Problems on a Minibinder for a Pseudomonas Cyclic Nucleotide-Binding Domain-Containing Protein

Target, a cyclic nucleotide-binding domain-containing protein from Pseudomonas: MQTIDLALLSDILPAEAFQQMSAFGALSDEFVKHVLAAGELLGLTEDEQLYHRGERADCFYVVLKGCLEVYQDTETGREVIHTACEGESVGFAAVLAMRPRLFSSVAAGECIALKIPCQALASLQELDGDQFGIFFINLSRDMSRFMGDCIQRLPAANT
Starting binder: MDDDDDNDILTKSEFLEMILADAKALFKRFKKFFKKSGGKGSEKLYKKFKKIMKKAMKRIAKFVAENPEDEPLAQEMLDKFDDFFD

The predicted pose of the binder on its target:
Amino acid sequence: MQTIDLALLSDILPAEAFQQMSAFGALSDEFVKHVLAAGELLGLTEDEQLYHRGERADCFYVVLKGCLEVYQDTETGREVIHTACEGESVGFAAVLAMRPRLFSSVAAGECIALKIPCQALASLQELDGDQFGIFFINLSRDMSRFMGDCIQRLPAANT
Amino acid sequence: MDDDDDNDILTKSEFLEMILADAKALFKRFKKFFKKSGGKGSEKLYKKFKKIMKKAMKRIAKFVAENPEDEPLAQEMLDKFDDFFD
Repeated sequence: MQTIDLALLSDILPAEAFQQMSAFGALSDEFVKHVLAAGELLGLTEDEQLYHRGERADCFYVVLKGCLEVYQDTETGREVIHTACEGESVGFAAVLAMRPRLFSSVAAGECIALKIPCQALASLQELDGDQFGIFFINLSRDMSRFMGDCIQRLPAANT
Repeated sequence: MDDDDDNDILTKSEFLEMILADAKALFKRFKKFFKKSGGKGSEKLYKKFKKIMKKAMKRIAKFVAENPEDEPLAQEMLDKFDDFFD
């Protein structure tokens, strides 16, 4: 896992790419720059661990290139519950709920992710409340898709 | 407890309970962020957030109810979700 200098991001992604990303949709270019600056840019290789089930959830991630897998371990091996790819966010629900991670997450190959600490939320909200509201809605949509994927893949309840 | 052999594997029922707890926490955190700030349009954003979450919960309940054995669980989820809207 390598920290990437933010200045190099313009060599990797054109500025227009962020408008196509679910996490950054309808945000001004200026606010996107503030979000990027509030986070840490990470380069990941296949199977590099983002977090384990049971860990404290003090950050969330936005995928900028490649994919992240969210999974649980079973007796027969890893069961992928959700895959988040370019523009999608991961891990926002646990941060807001202030609960430990329910699942583990790894990179599914070469990946660039923005790690956003939970402390950044208050700062971004203070900076521009209307833009932060749009950002919050975008993250909530990603979380909504994640919930749907989980229910389709988790075992039926035993009663 | 005959089903308490491993906390590393979540069942559909356990995940639905956590979804409901997460939704409650999200509404509380959303109110805290936007009511405290006094930002313009916060009421509009709250209504939009509420609509998104309500749609998501209904979609999840529909997926759960596709298995008839899980229909009571889907209904319980919707009933509990409605309890914390106001």

Every structure and every binding outcome below is computed by a structure prediction model; nothing here has been measured in an assay.

1. Problem: The reference is always the best design so far, here the starting binder. The change is I9->P/S13->E. I9 lies in the binder's N-terminal loop against the target's T74; S13, at the start of helix 1, rests on the target's A157. Would you expect I9->P/S13->E to destabilise the binder–target complex?
Solution: No, the complex is predicted to be more stable, and this variant becomes the reference. P9 touches the target's Q72 as well as T74. E13 still packs against A157, and its side chain now hydrogen-bonds to that residue's backbone. The longer, charged side chain probably helps at 13, though the two changes are not separated.

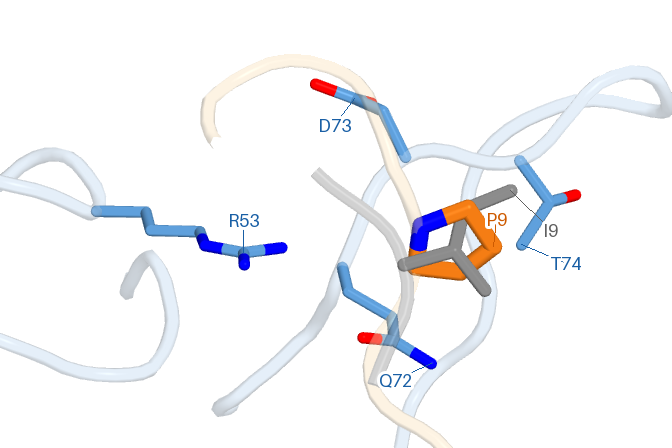
Close-up of I9->P, with the old side chain in gray, the new one in orange and the target's R53, Q72, D73 and T74 in blue. Each close-up shows one of several predicted models, with close polar atoms joined by dashes; the discussion ignores those that don't recur across predictions.

2. Problem: The next step tests F30->D/I60->Q. F30, on helix 1, packs against the target's F136. I60, on helix 2, sits between the target's M147 and I151. Does the F30->D/I60->Q variant bind the target more tightly than the reference does?
Solution: No, it is predicted to bind less tightly, and the reference stays. The model gives no trustworthy placement for either new side chain, so there are no new contacts to read. A likely reason is that a charged and a polar group replace oily ones facing oily target residues.

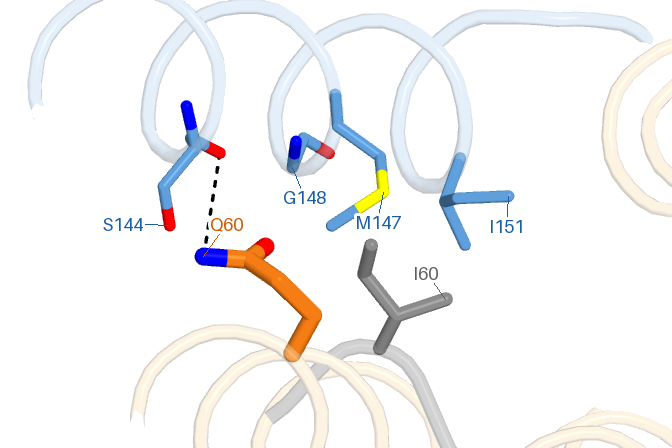
Close-up of I60->Q beside the target's S144, M147, G148 and I151.

3. Problem: Now take R29->I/M53->T. R29, on helix 1, packs on the target's L96 and M98, and its side chain hydrogen-bonds to the backbone of L96. M53, on helix 2, packs on the target's M143. Predict the consequence of R29->I/M53->T for target engagement.
Solution: Probably weaker engagement, so the reference is kept. Again the model cannot place the variant with confidence. Threonine is smaller and more polar than methionine, which may cost packing at M143, but the step does not show how the loss divides between the two positions.

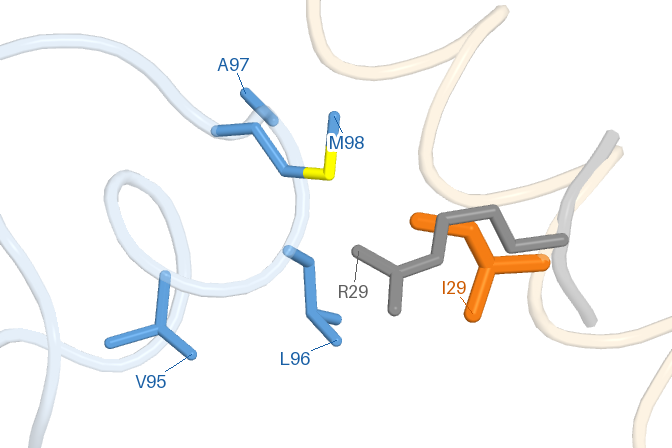
Close-up of R29->I with the target's V95, L96, A97 and M98.

4. Problem: Consider L26->A/F30->M, both on helix 1. L26 packs on the target's L96 and M143, and F30 on its F136. Would the L26->A/F30->M variant bind the target less well than the reference?
Solution: No, it is predicted to bind about as well, and the reference does not change. A26 has no steady contact with the target, while M30 holds F136 and adds L96. The binder's R29 also gains a side-chain hydrogen bond to the backbone of A97. The flexible, oily methionine may make up for what the small alanine gives away.

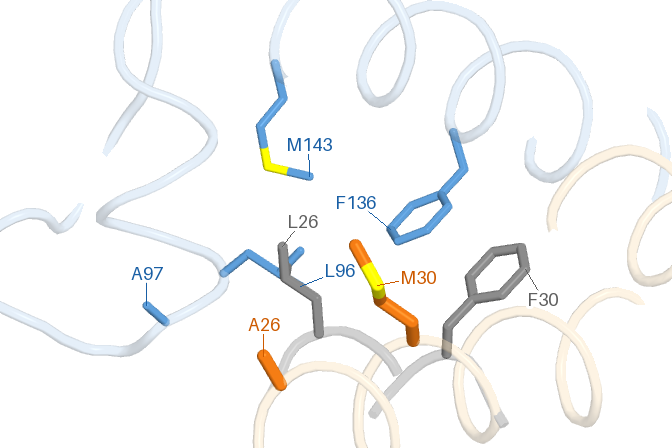
Close-up of F30->M and L26->A near the target's L96, A97, F136 and M143.

5. Problem: This step makes K12->L/F34->T on helix 1. K12 packs on the target's L154, pairs backbone to backbone with P155, and hydrogen-bonds through its side chain to the backbone of I151. F34 only grazes G133. I'd be much obliged if you could tell me whether K12->L/F34->T improves the affinity of this binder for the target.
Solution: No, the predicted affinity is steady, and the change is not carried forward. L12 packs on I151 but gives up its other contacts, and T34 has no steady contact. The binder's L10 also loses its backbone bond to Q72. Leucine's oily contact may offset some of this; F34 had little to lose.

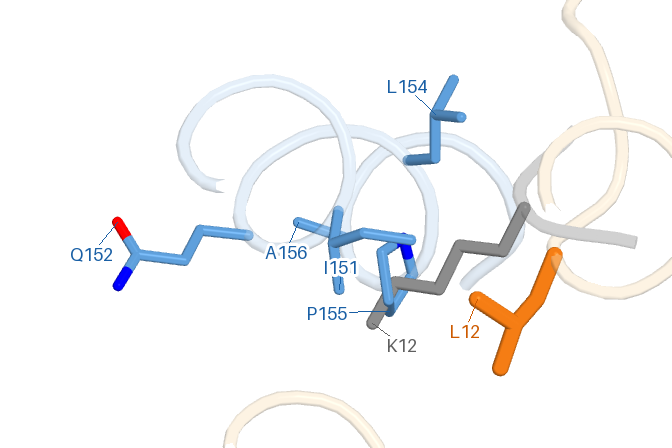
Close-up of K12->L with the target's I151, Q152, L154, P155 and A156.

6. Problem: Take D8->W/D22->M. D8, in the N-terminal loop, makes a backbone hydrogen bond to the target's R53. D22, on helix 1, packs on the target's A97 and R99 and forms a salt bridge with R99. Characterise the binding outcome of D8->W/D22->M.
Solution: Impaired binding is predicted, and the reference stands. W8 moves onto the target's Q72, F103 and L154, and M22 onto A93, A97 and M147. These are new oily contacts, yet the salt bridge is gone, as are the backbone bonds from positions 8 and 10. Losing the negative charge opposite R99 is a plausible part of the cost.

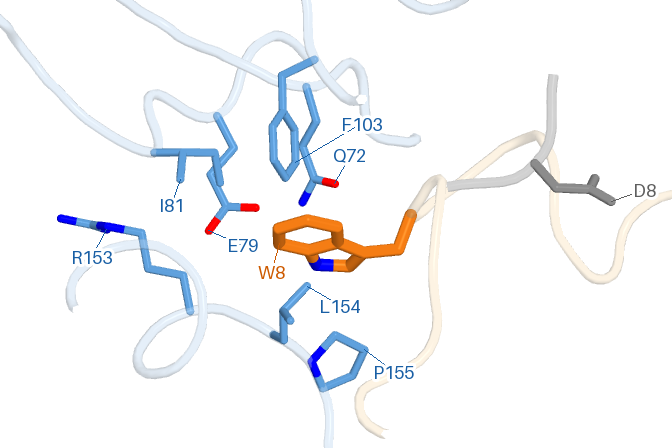
Close-up of D8->W, the old binder laid onto the new pose, with the target's Q72, E79, I81, F103, R153, L154 and P155.

7. Problem: The change is L16->M/K48->Y. L16, on helix 1, packs on the target's I151. K48, on helix 2, packs on I137 and lies near R141, which has the same charge. Would you expect L16->M/K48->Y to destabilise the binder–target complex?
Solution: Yes, the complex is predicted to be less stable, so the reference is unchanged. M16 still meets I151 and Y48 still meets I137, while the binder's L26 trades M143 for A97. These contacts do not explain the result. Removing the like charge near R141 brings no visible gain in this pairing.

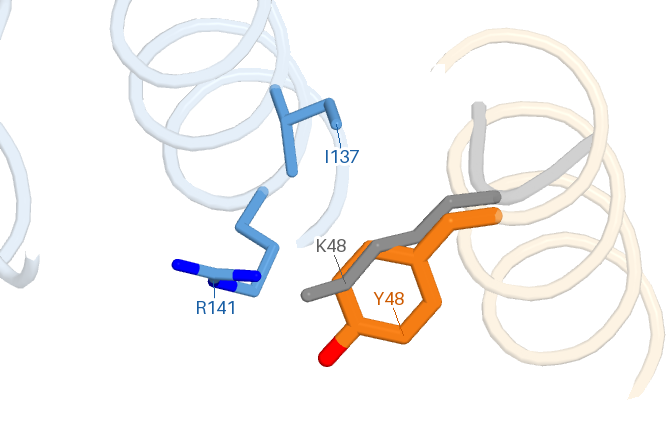
Close-up of K48->Y beside the target's I137 and R141.

8. Problem: Next comes F15->Y/I19->E on helix 1. F15 fills an oily patch made by the target's L102, F103, F146, M147, C150, I151 and L154. I19 packs on M147. Does the F15->Y/I19->E variant bind the target more tightly than the reference does?
Solution: No, less tightly by prediction, and the reference is retained. The new side chains have no reliable modelled position. A charged glutamate beside M147, and tyrosine's polar hydroxyl in an oily patch, are both plausible burdens; the step cannot rank them.

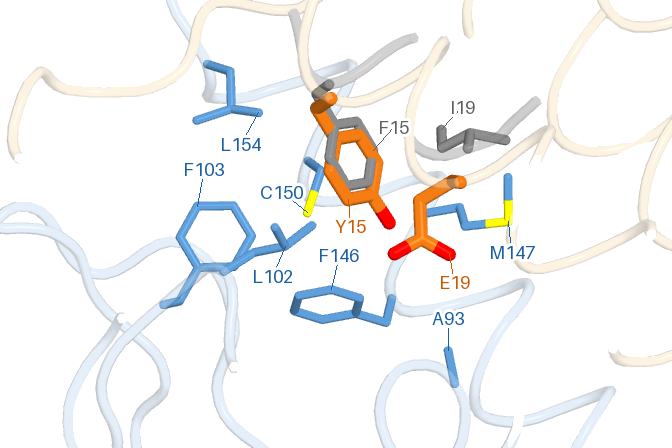
Close-up of F15->Y and I19->E with the target's A93, L102, F103, F146, M147, C150 and L154.

9. Problem: Consider P9->E/R29->Y. P9, in the loop, packs on the target's Q72 and T74. R29, on helix 1, packs on L96 and M98 and bonds through its side chain to the backbone of L96. Predict the consequence of P9->E/R29->Y for target engagement.
Solution: Probably no change in engagement, and the reference carries on. E9 keeps Q72 and T74 but comes near the target's E79, which is also negative. Y29 keeps L96, drops the hydrogen bond and reaches F132 and F136. The aromatic ring plausibly suits those two phenylalanines, enough to balance the lost bond.

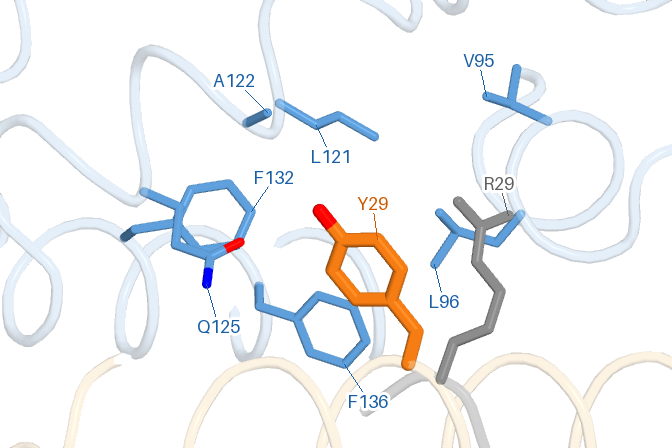
Close-up of R29->Y with the target's V95, L96, L121, A122, Q125, F132 and F136.

10. Problem: This step tries D8->Q/R29->W. In the reference, D8 of the loop gives a backbone hydrogen bond to the target's R53, and R29 of helix 1 holds L96 and M98 as before. Would the D8->Q/R29->W variant bind the target less well than the reference?
Solution: No, about as well by prediction, so nothing is carried forward. Q8 keeps the bond to R53, as it can, since the backbone makes it. W29 packs on L96, L121, F132 and F136. The binder's I52 loses I137 and S140, which may cancel what the large aromatic side chain gains.

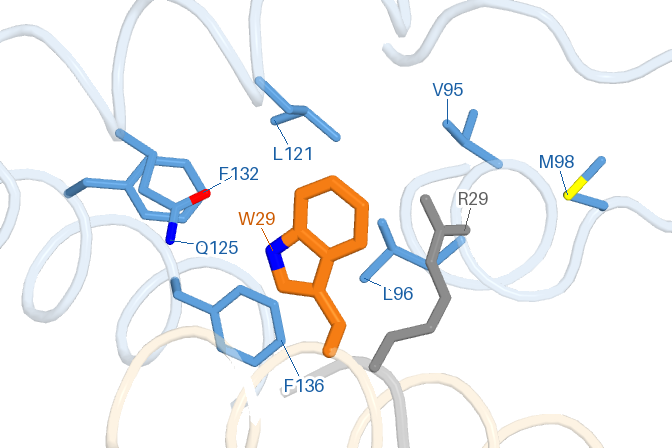
Close-up of R29->W with the target's V95, L96, M98, L121, Q125, F132 and F136.

11. Problem: Four changes arrive together: L10->D/T11->W/D22->W/F49->Y. In the loop, L10 packs on the target's L102 and F103 and makes a backbone bond to Q72, while T11 packs on A156 and A157. D22, on helix 1, has its salt bridge with R99. F49, on helix 2, packs on F136 and S140. I'd be much obliged if you could tell me whether L10->D/T11->W/D22->W/F49->Y improves the affinity of this binder for the target.
Solution: No, the predicted affinity drops, and the reference stays. No new side chain is placed confidently. A charged D10 is a poor match for L102 and F103, which may contribute, but four changes at once leave the blame shared.

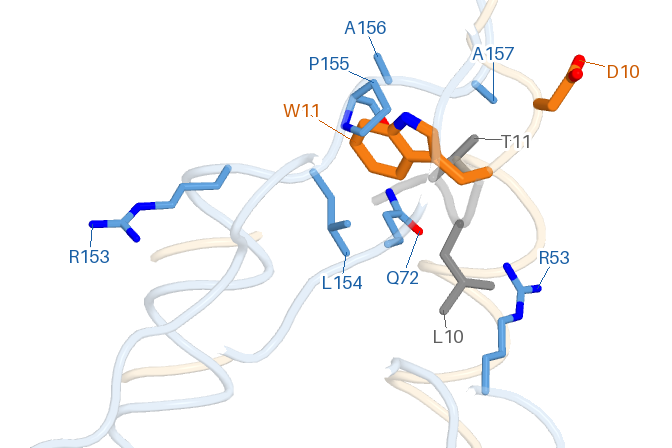
Close-up of T11->W and L10->D, the variant laid onto the earlier design's pose, with the target's R53, Q72, R153, L154, P155, A156 and A157.

12. Problem: Take R29->Y/V64->L. R29 still packs on the target's L96 and M98 and bonds to the backbone of L96. V64, on helix 2, just reaches I151. Characterise the binding outcome of R29->Y/V64->L.
Solution: Much improved binding is predicted, and this variant is the new reference. Y29 packs on L96, F132 and F136, and L64 now packs firmly on I151. The binder's L26 also gains F136. Leucine's extra length probably helps at I151. Y29 made the same contacts in step 9 without a predicted gain, so its company matters.

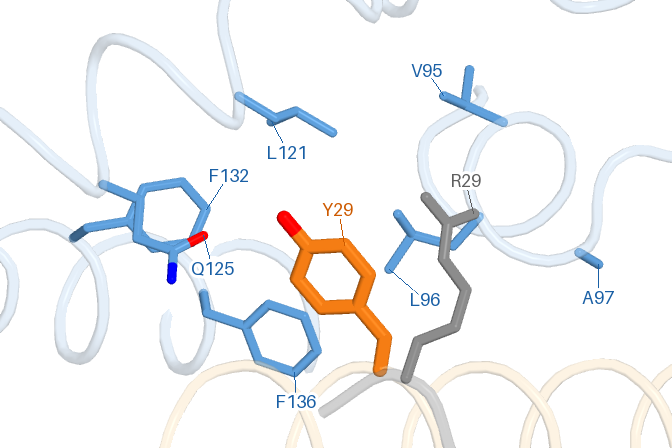
Close-up of R29->Y with the target's V95, L96, A97, L121, Q125, F132 and F136.

13. Problem: The change is F33->Y/M57->L. F33, on helix 1, packs on the target's Q125, G129, F132 and G133. M57, on helix 2, makes only slight contact with M147. Would you expect F33->Y/M57->L to destabilise the binder–target complex?
Solution: Yes, the complex is predicted to be less stable, and the reference remains. Y33 keeps only Q125, while L57 touches M147 as lightly as before. The lost packing around 33 may matter, but the two changes are not tested apart.

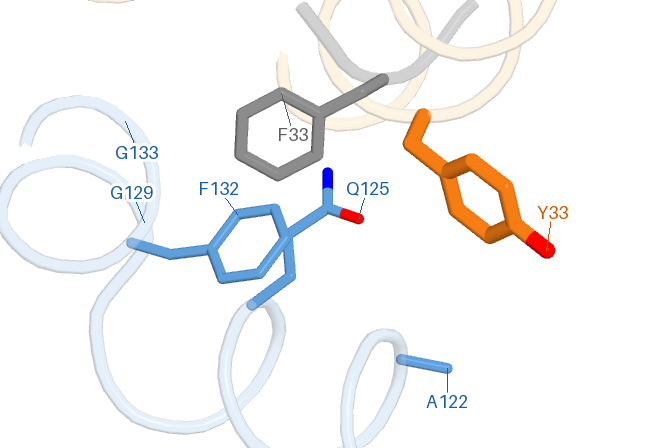
Close-up of F33->Y with the target's A122, Q125, G129, F132 and G133.

14. Problem: Now D6->K/N7->K/L16->D/F63->N. D6 and N7, in the loop, lie lightly near the target's R53, N7 also near D73. L16, on helix 1, packs on I151. F63, on helix 2, packs on I151 and Q152. Does the D6->K/N7->K/L16->D/F63->N variant bind the target more tightly than the reference does?
Solution: No, less tightly by prediction, so the reference is kept. K6 packs on D73 and the binder's E14 gains a salt bridge with R53, but D16 has no steady contact, N63 is left with a light touch, and T11 leaves A156 and A157. Swapping oily side chains for polar ones near I151 is a likely cost, though not an isolated one.

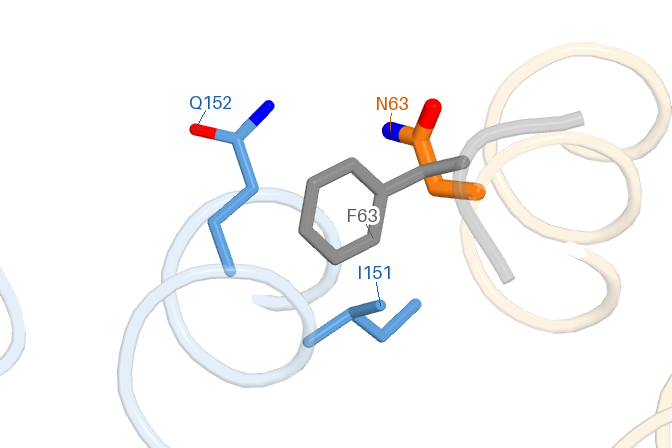
Close-up of F63->N beside the target's I151 and Q152.

15. Problem: All four changes fall on helix 1: K12->S/E13->S/A25->Y/L26->F. K12 packs on the target's I151 and L154 and pairs with P155 through the backbone. E13's side chain bonds to the backbone of A157. A25 packs on A97, and L26 on L96, F136 and M143. Predict the consequence of K12->S/E13->S/A25->Y/L26->F for target engagement.
Solution: Probably much weaker engagement, and the reference holds. The model offers no dependable placement for the new side chains. Tyrosine is far bulkier than alanine and may not fit against A97, but the shares of the four changes are unknown.

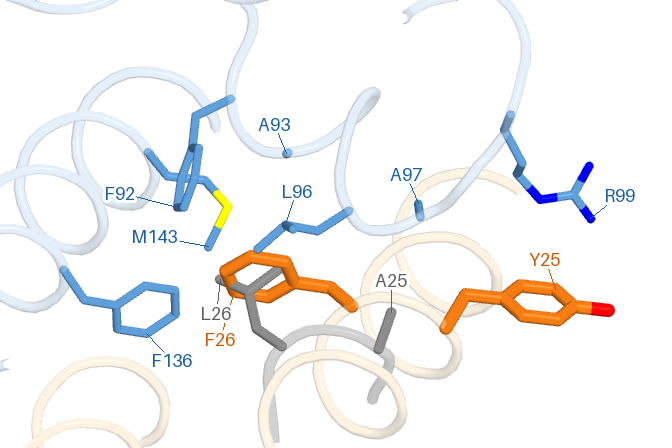
Close-up of L26->F and A25->Y with the target's F92, A93, L96, A97, R99, F136 and M143.

16. Problem: Consider M18->V/F33->Y/G39->A/I52->V. On helix 1, M18 packs on the target's R99 and L102, and F33 on Q125, G129, F132 and G133. G39, in the loop between helices 1 and 2, has no steady contact. I52, on helix 2, packs on R141. Would the M18->V/F33->Y/G39->A/I52->V variant bind the target less well than the reference?
Solution: No, it is predicted to bind better, and it becomes the reference. V18 keeps L102, Y33 keeps Q125, V52 keeps R141, and A39 newly packs on G129. The binder's I19 also gains I151. Alanine's added methyl group may help at 39. Since Y33 accompanied a predicted loss in step 13, it cannot be credited by itself.

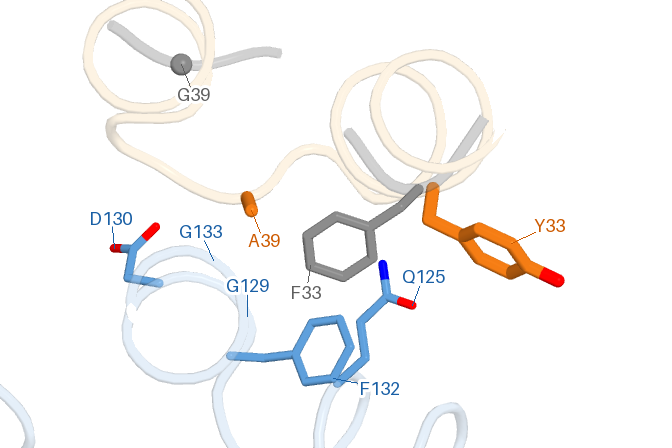
Close-up of F33->Y and G39->A with the target's Q125, G129, D130, F132 and G133.

17. Problem: This step makes P9->M/Y29->F/Y33->F/R59->Q. P9, in the loop, packs on the target's Q72 and T74. On helix 1, Y29 packs on L96, F132 and F136 and hydrogen-bonds to Q125, and Y33 packs on Q125. R59, on helix 2, lightly meets S144 and R145. I'd be much obliged if you could tell me whether P9->M/Y29->F/Y33->F/R59->Q improves the affinity of this binder for the target.
Solution: No, the predicted affinity is steady, and the reference stays. M9 adds P155. F29 loses the hydrogen bond but adds L121, F33 regains G129, F132 and G133, and Q59 has no steady contact. Extra oily packing may balance the lost polar contacts.

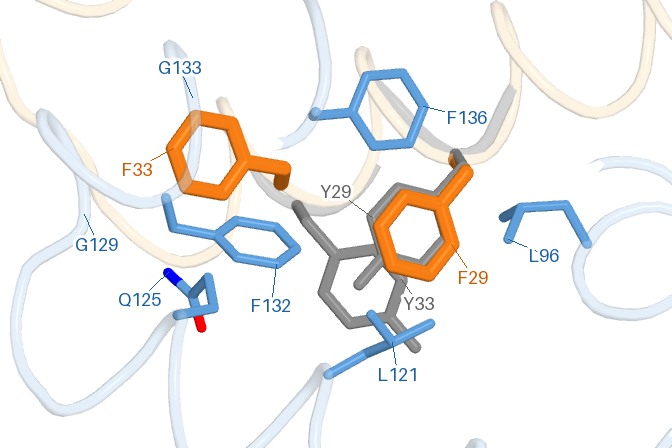
Close-up of Y29->F and Y33->F with the target's L96, L121, Q125, G129, F132, G133 and F136.

18. Problem: Take F34->V/I60->V/F63->Q/F81->M. F34, on helix 1, and F81, on helix 3, have no steady contact with the target. On helix 2, I60 packs on M147 and I151, and F63 on G148 and Q152. Characterise the binding outcome of F34->V/I60->V/F63->Q/F81->M.
Solution: Unchanged binding is predicted, and the reference is not replaced. V60 keeps both contacts, Q63 only brushes the target, and V34 and M81 remain clear of it. The binder's M57 gains M147, while Y29 loses its bond to Q125. Valine is still oily, which probably explains why position 60 tolerates it.

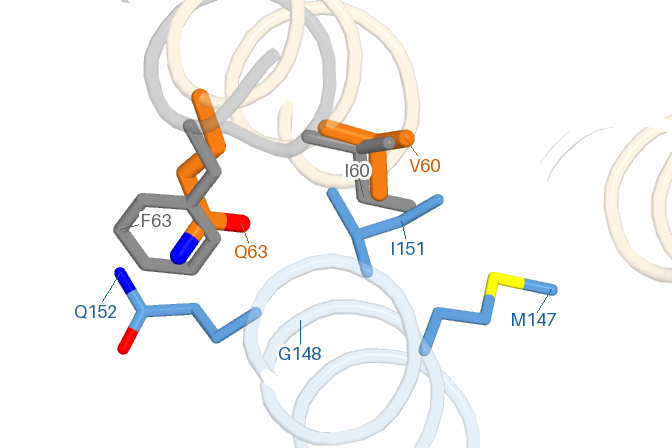
Close-up of I60->V and F63->Q with the target's M147, G148, I151 and Q152.

The best design overall is the reference set in step 16, predicted to bind far better than the starting binder.
Final binder: MDDDDDNDPLTKEEFLEVILADAKALFKYFKKYFKKSGAKGSEKLYKKFKKVMKKAMKRIAKFLAENPEDEPLAQEMLDKFDDFFD

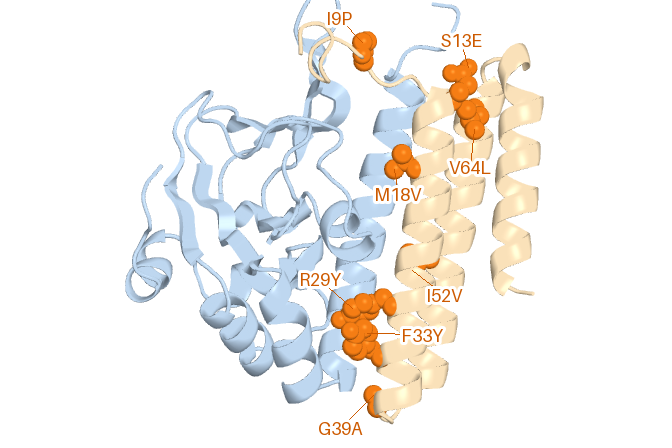
The whole final complex, target in pale blue and binder in pale orange, with the side chains that differ from the start shown as orange spheres.

What this target wants from a binder, as far as the predictions go, is first an oily face on helix 1. F15, I19 and L26 cover the target's L96, L102, M143, M147 and L154, and the predictions favor keeping 15 and 19 oily. Position 26 is less strict: alanine was tolerated alongside F30->M. Position 29 favors an aromatic side chain near F132 and F136; tyrosine, tryptophan and phenylalanine all held up, while isoleucine appeared only in a weaker pair. Position 33 accepts tyrosine or phenylalanine, depending on its company.

Helix 2 should also stay oily where it meets M143, M147 and I151, through M53, I60 and L64. Valine serves at 60.

At the edges, charge and polarity have a place. An acid at 22 faces R99, and both replacements there came with predicted losses. E13 reaches the backbone of A157. Position 8 bonds through its backbone, so glutamine is tolerated, and position 9 accepts varied side chains.

The predictions advise against charge at 10, 16, 19 or 30, and against bulk at 25, though each of these was tested only in combination. Positions 34 and 81 make little or no contact and offer little to gain.